# Side-chain swaps in a minibinder against a bacterial universal stress protein

The starting design is a 65-residue minibinder that sets a helix and the edge of its sheet against a bacterial protein of the universal stress protein family. All structures and binding outcomes here are computed, with no experiment behind them.

Target: MFQRILLATDGSAHADRAAEAAIRLVKEVSHASVTLLHVRTSAPKRSELLKAGFDVKTILLEEAHKVITRTKQRFREEGIVYKLEVALGDPAAEIVKYAKEGQYELIIVGSRGLNRLKEVLLGSVSHQVAHEAACPVMIVK

Starting design: SLKFSYPEPKNSGEAVETAITSVQDVFGGVRVSDVRIDKRTNKAFVDLEDEEGEVVFTGVVKLDN

Modelled complex:
Amino acid sequence: MFQRILLATDGSAHADRAAEAAIRLVKEVSHASVTLLHVRTSAPKRSELLKAGFDVKTILLEEAHKVITRTKQRFREEGIVYKLEVALGDPAAEIVKYAKEGQYELIIVGSRGLNRLKEVLLGSVSHQVAHEAACPVMIVK
Amino acid sequence: SLKFSYPEPKNSGEAVETAITSVQDVFGGVRVSDVRIDKRTNKAFVDLEDEEGEVVFTGVVKLDN
């Protein structure tokens, strides 16, 4: 059973369902832990940088906390301790990188693009993570 | 302990069976509906359906040689 779980989230409905799956796994697996990863895709604007004194990590953390409000509430309600990690860049690349560097045993991601044709059920992030990750991936719809 | 309680995929391997068993142990009421092999990456994509026939999870695992 997987003990080191990386949950990638963008705060979407699919990401919320992925968080519920992570909650179930952590509660059922002895000594399981979850790390939340939020990846911002756009570089901070110059005005944001000036306001933050060029502290990029603070900018990323403030956004992540807003994006993951529902997930944080659910984890608190279930008594689940988690780590929050943030990154700036391409979401799929950062997810795969974090999973490898942190030696995560499972990546959980939400599915995207379900409003498209059935052969494109996976969004670009989940598709790329599924193919490039070295560890198992659970895609939650 | 739960054993294989799903229809066996025609081409299932040990990695696929382990992944299916693990998910079914945690998420009751799901069954395998499809197994797709990507030969380029040597990975299995396993769809799991709920009791209403909707795919709720896709598991992706690397196959052993």

The binder's third strand pairs with a target strand, Val56, Thr58 and Val60 making backbone hydrogen bonds to target Lys141, Ile139 and Val137. From the binder's helix, Val26 and Phe27 rest against target Arg24 and Leu25, while binder Asp38, Lys43 and Phe45 gather around target His131.

Each design is compared with the parent, meaning the best design so far. Only a swap that improves on the parent is carried forward.

## F27D

F27D likely makes the binder far looser than the parent. The helix's Phe27 lies against target Ala21, Arg24, Leu25 and Met138; with aspartate, no reliable binding arrangement emerges. A short, charged side chain probably cannot replace a ring in this largely nonpolar patch.

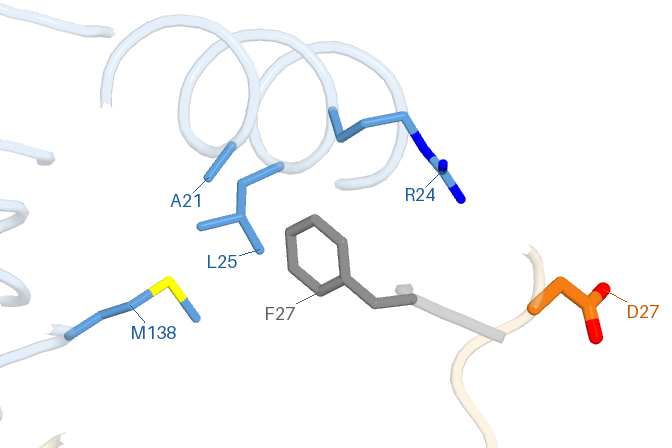
F27D overlaid on the parent's pose, with the old side chain gray, the new one orange, and target Ala21, Arg24, Leu25 and Met138 blue. These views use one predicted model apiece and draw its polar contacts as dashes; a bond that most other predictions lack is treated as absent in the text.

## V60Y

Prediction places V60Y far below the parent. Binder Val60 pairs with target Val137 and fits against both it and Ala130, whereas the tyrosine design cannot be positioned with confidence. The ring is probably too bulky for this space.

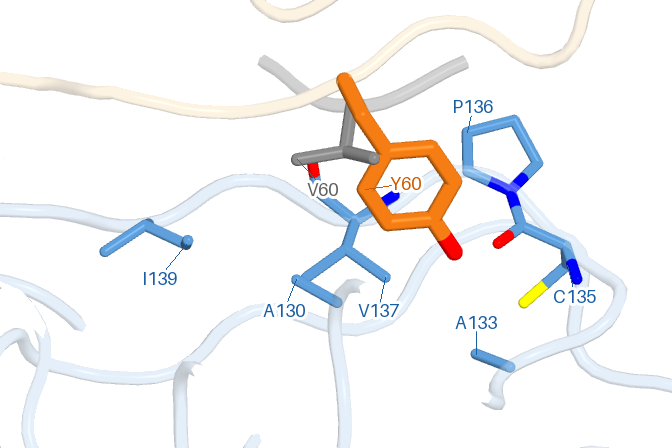
V60Y overlaid on the parent's pose, near target Ala130, Pro136 and Val137.

## S22L

The predicted verdict on S22L is much better. Ser22, in the binder's helix, only grazes target Met1, but leucine reaches Met1, Phe2 and Val29. Binder Lys3 also gains contacts with target Glu28 through Ser30. Covering more nonpolar surface plausibly drives the improvement, and this design becomes the parent.

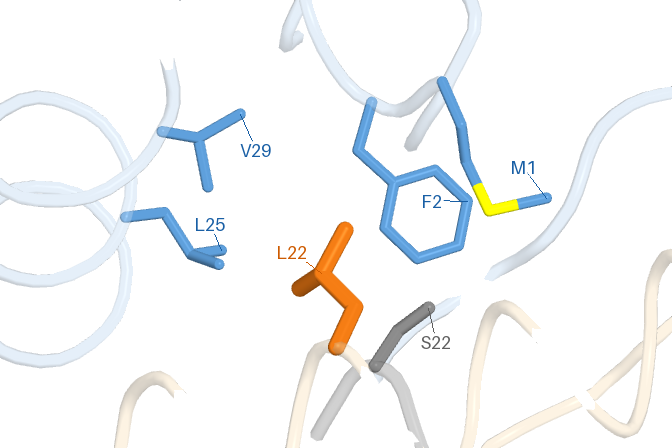
S22L beside target Met1, Phe2, Leu25 and Val29.

## T58V

The modelled effect of T58V on binding is neutral. Valine keeps the third strand's backbone bond to target Ile139 and adds packing against it, suggesting that the backbone matters more here than threonine's hydroxyl.

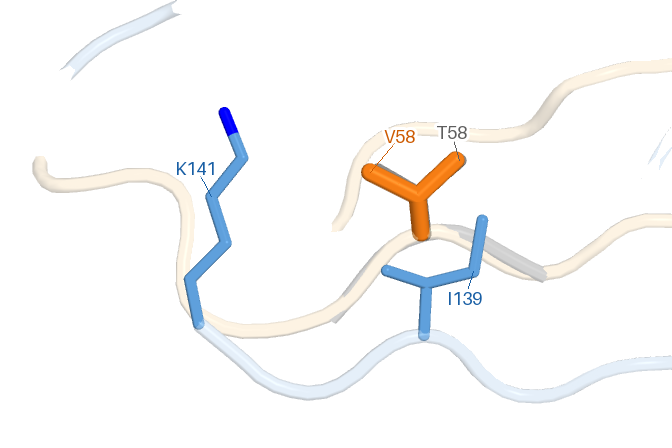
T58V with target Ile139 and Lys141.

## K3L

K3L likely leaves the binder neither tighter nor looser. The loop lysine lies along target Lys27 through Ser30, while leucine meets only Glu28 and Ser30. The positive charge appears dispensable, despite the nearby glutamate.

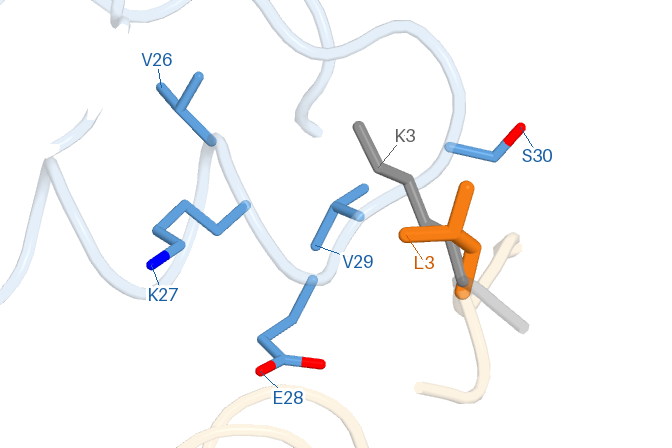
K3L alongside target Val26 through Ser30.

## T58Y

T58Y is computed to stand level with the parent. Tyrosine retains the backbone bond to target Ile139 and spreads over Leu122, Ile139 and Lys141. This strand position has room for a ring, but the added contact brings no evident benefit.

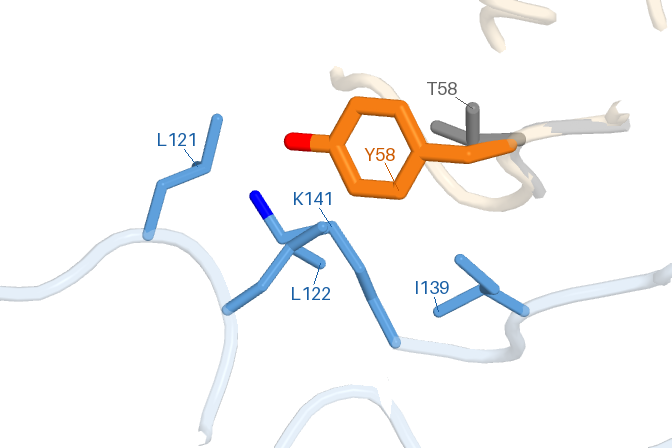
T58Y near target Leu121, Leu122, Ile139 and Lys141.

## V26W

In a word, the prediction for V26W is worse. The helix's Val26 nestles against target Arg24, Leu25 and Glu28, its backbone hydrogen-bonded to Arg24. Tryptophan instead meets target Phe2, Leu106 and Pro136 through Met138, as the binder shifts and its Phe4 loses a backbone bond to target Glu28. The large ring apparently cannot fit valine's place.

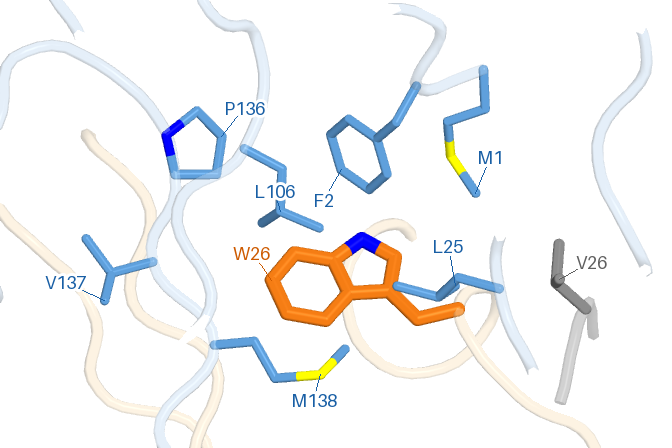
V26W, with the parent overlaid on the new pose, near target Phe2, Leu106, Pro136 and Met138.

## V26N

The expected effect of V26N on binding is strongly detrimental. Asparagine keeps valine's contact with target Glu28 but loses Leu25 and Arg24, including the hydrogen bond. Since its size is close to valine's, polarity is the likelier problem. Together, the two swaps suggest a need for something both compact and nonpolar.

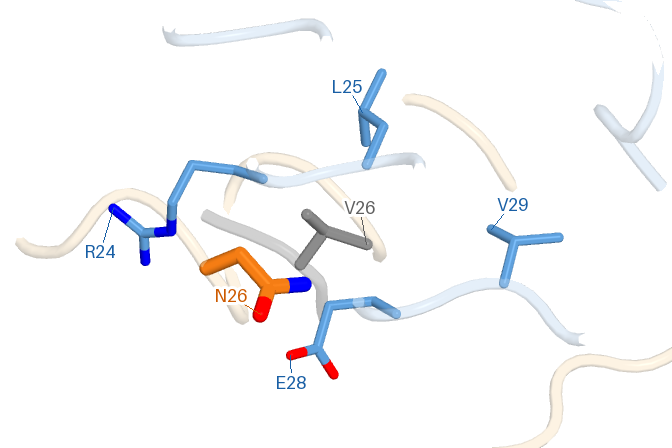
V26N with target Arg24, Leu25, Glu28 and Val29.

## V56E

V56E likely binds about as tightly as the parent. Either residue pairs with target Lys141 through the strand backbone, which depends little on the side chain. Glutamate shows no salt bridge to that lysine.

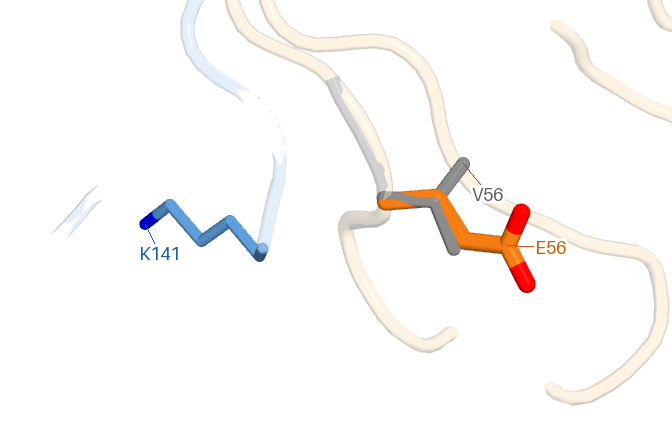
V56E beside target Lys141.

## K43R

Prediction ranks K43R above the parent. From the binder's second strand, lysine hydrogen-bonds to the backbone of target Ala130, His131 and Ala133. Arginine keeps these bonds and adds both bonding and packing with Glu132. Its broad guanidinium group probably suits the carbonyls exposed where this target helix ends. The swap joins S22L in the parent.

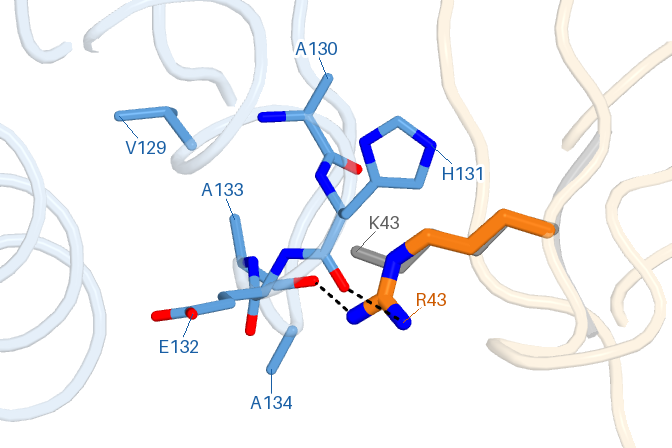
K43R alongside target Val129 through Ala134.

## A44V

The computed result for A44V is, in a word, neutral. Although this position directly follows binder Arg43, neither alanine nor valine makes lasting contact with the target. That fits the alternating direction of side chains along a strand.

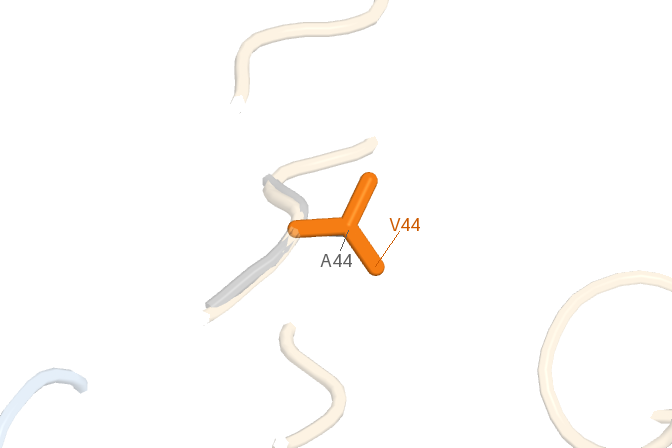
A44V, with no target residue close enough to be drawn.

## Y6I

The predicted effect of Y6I on binding is detrimental. In this binder loop, isoleucine preserves tyrosine's backbone bond to target Met1 and its contacts with Phe2 and Val29, and even adds packing against Met1. The contacts do not explain the loss.

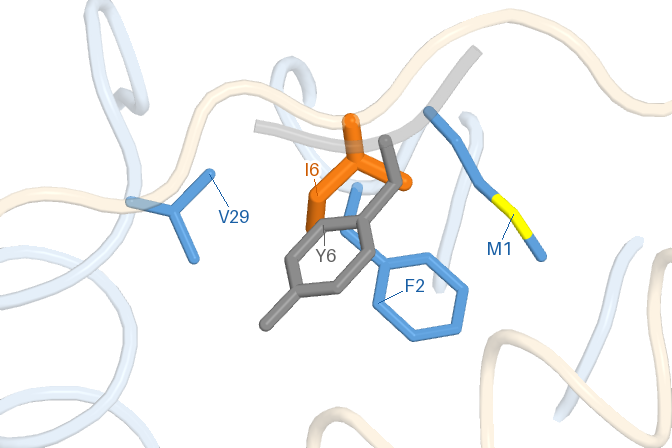
Y6I with target Met1, Phe2 and Val29.

## L22P

L22P likely loosens binding greatly. In the current parent, leucine leans on target Phe2 and Leu25. Proline holds no stable contact, and binder Lys3 also loses touch with target Glu28 through Ser30. Lacking a backbone amide hydrogen, proline may distort the helix as well as uncover the patch.

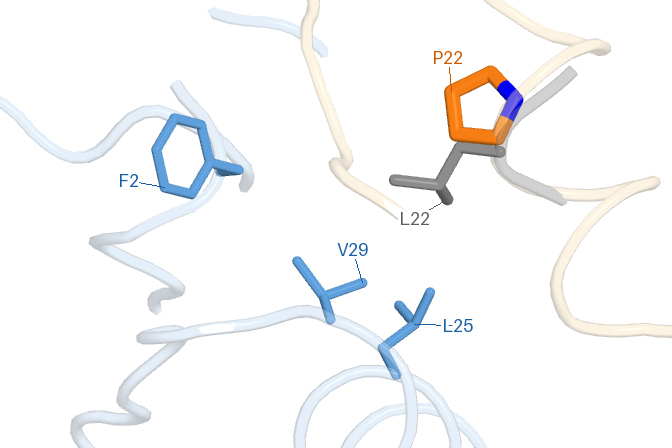
L22P near target Phe2, Leu25 and Val29.

## V55Y

V55Y comes out even with the parent in the predictions. The loop valine only brushes target Lys141, while tyrosine rests against it. Fuller contact with this flexible residue at the chain's end seems to count for little.

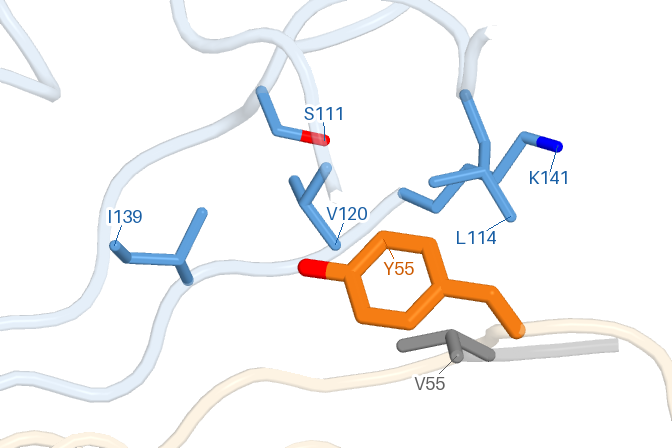
V55Y near target Leu114, Val120, Ile139 and Lys141.

## F57Y

One word sums up the prediction for F57Y: neutral. Both rings extend from the third strand onto target Met138 and Val140, so the extra hydroxyl appears to be accommodated without disturbing the packing.

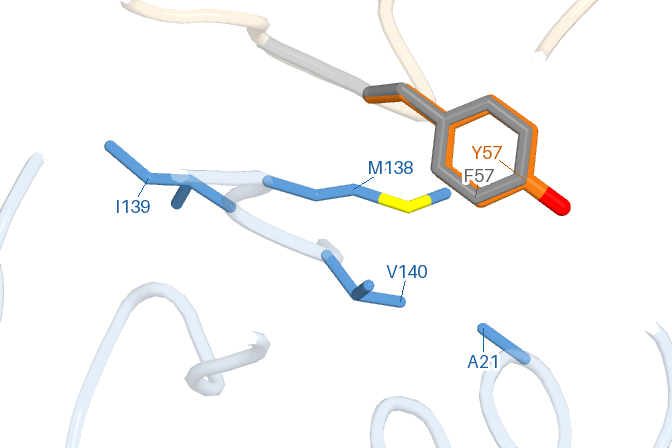
F57Y with target Ala21, Met138, Ile139 and Val140.

## A15L

The modelled effect of A15L on binding is favorable. Ala15, in the binder's helix, scarcely reaches target Met1, whereas leucine settles against Phe2 and Pro136. The longer side chain probably extends the nonpolar contact that binder Leu22 already makes around target Phe2. This design becomes the parent.

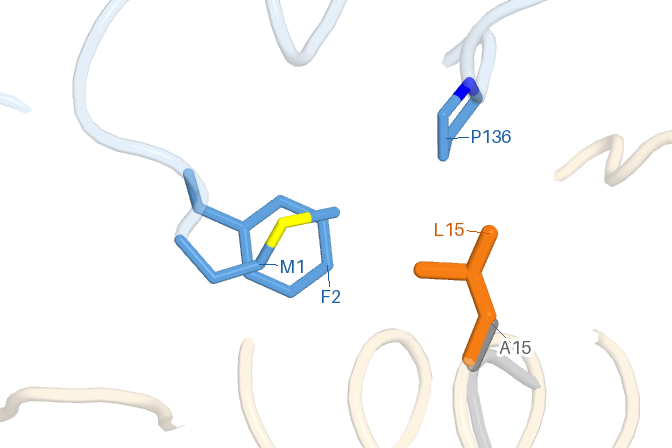
A15L beside target Met1, Phe2 and Pro136.

## L22W

L22W likely makes a looser binder than the parent. Tryptophan keeps leucine's contacts with target Phe2 and Leu25 and adds Val29 and Leu106. However, binder Tyr6 loses its backbone bond to target Met1 and its hold on Phe2 and Val29. The ring may crowd out that loop, costing more than it adds.

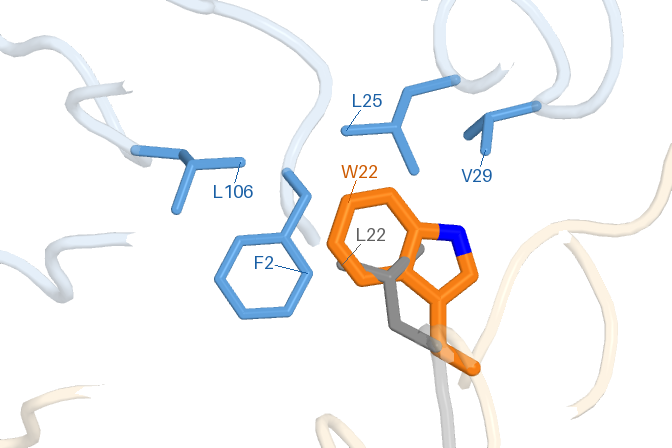
L22W with target Phe2, Leu25, Val29 and Leu106.

## V61I

Prediction puts V61I level with the parent. On the third strand, isoleucine turns valine's glancing touch on target Pro136 into fuller contact, but one extra carbon is apparently too little to matter here.

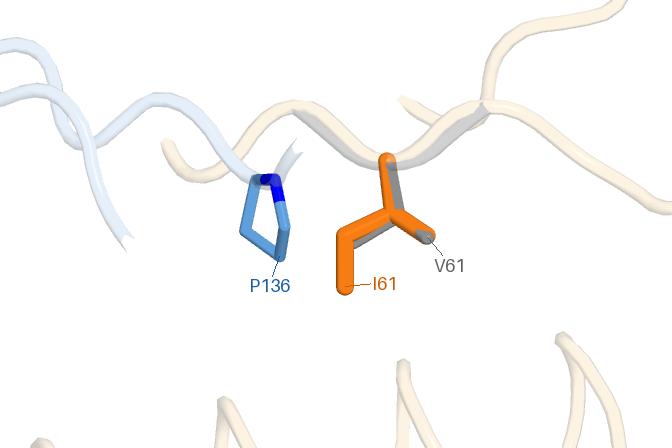
V61I beside target Pro136.

## What the target asks of a binder

The best design of the series is S22L/K43R/A15L. It has a confidently modelled interface and is predicted to bind far better than the start.

Its sequence: SLKFSYPEPKNSGELVETAITLVQDVFGGVRVSDVRIDKRTNRAFVDLEDEEGEVVFTGVVKLDN

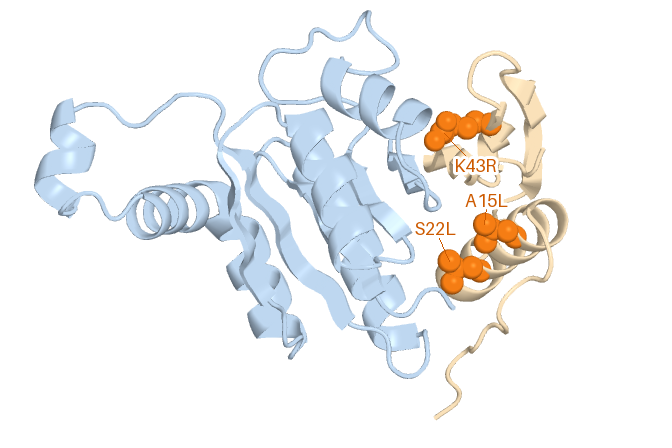
The whole final complex, with the target pale blue, the binder pale orange and the S22L/K43R/A15L side chains as orange spheres.

The predictions favor a binder helix that presents a fitted nonpolar face to the target. That means leucines at binder positions 15 and 22 around target Phe2, a compact valine at 26 against target Leu25, and phenylalanine at 27 reaching target Met138. They disfavor the polar residues tried at 22, 26 and 27, proline at 22, and tryptophan at 22 or 26.

They also favor backbone pairing through binder positions 56, 58 and 60. The first two tolerate the varied side chains tried, but position 60 appears to need a small one such as valine. Either phenylalanine or tyrosine serves at 57. Elsewhere on the binder, arginine is preferred to lysine at 43, where it meets the end of a target helix, and tyrosine to isoleucine at 6.

Extra bulk at binder positions 55, 58 and 61 adds contact without predicted benefit. The predicted gains come from moderately sized nonpolar side chains around target Phe2 and from hydrogen-bond donors facing the backbone around target His131.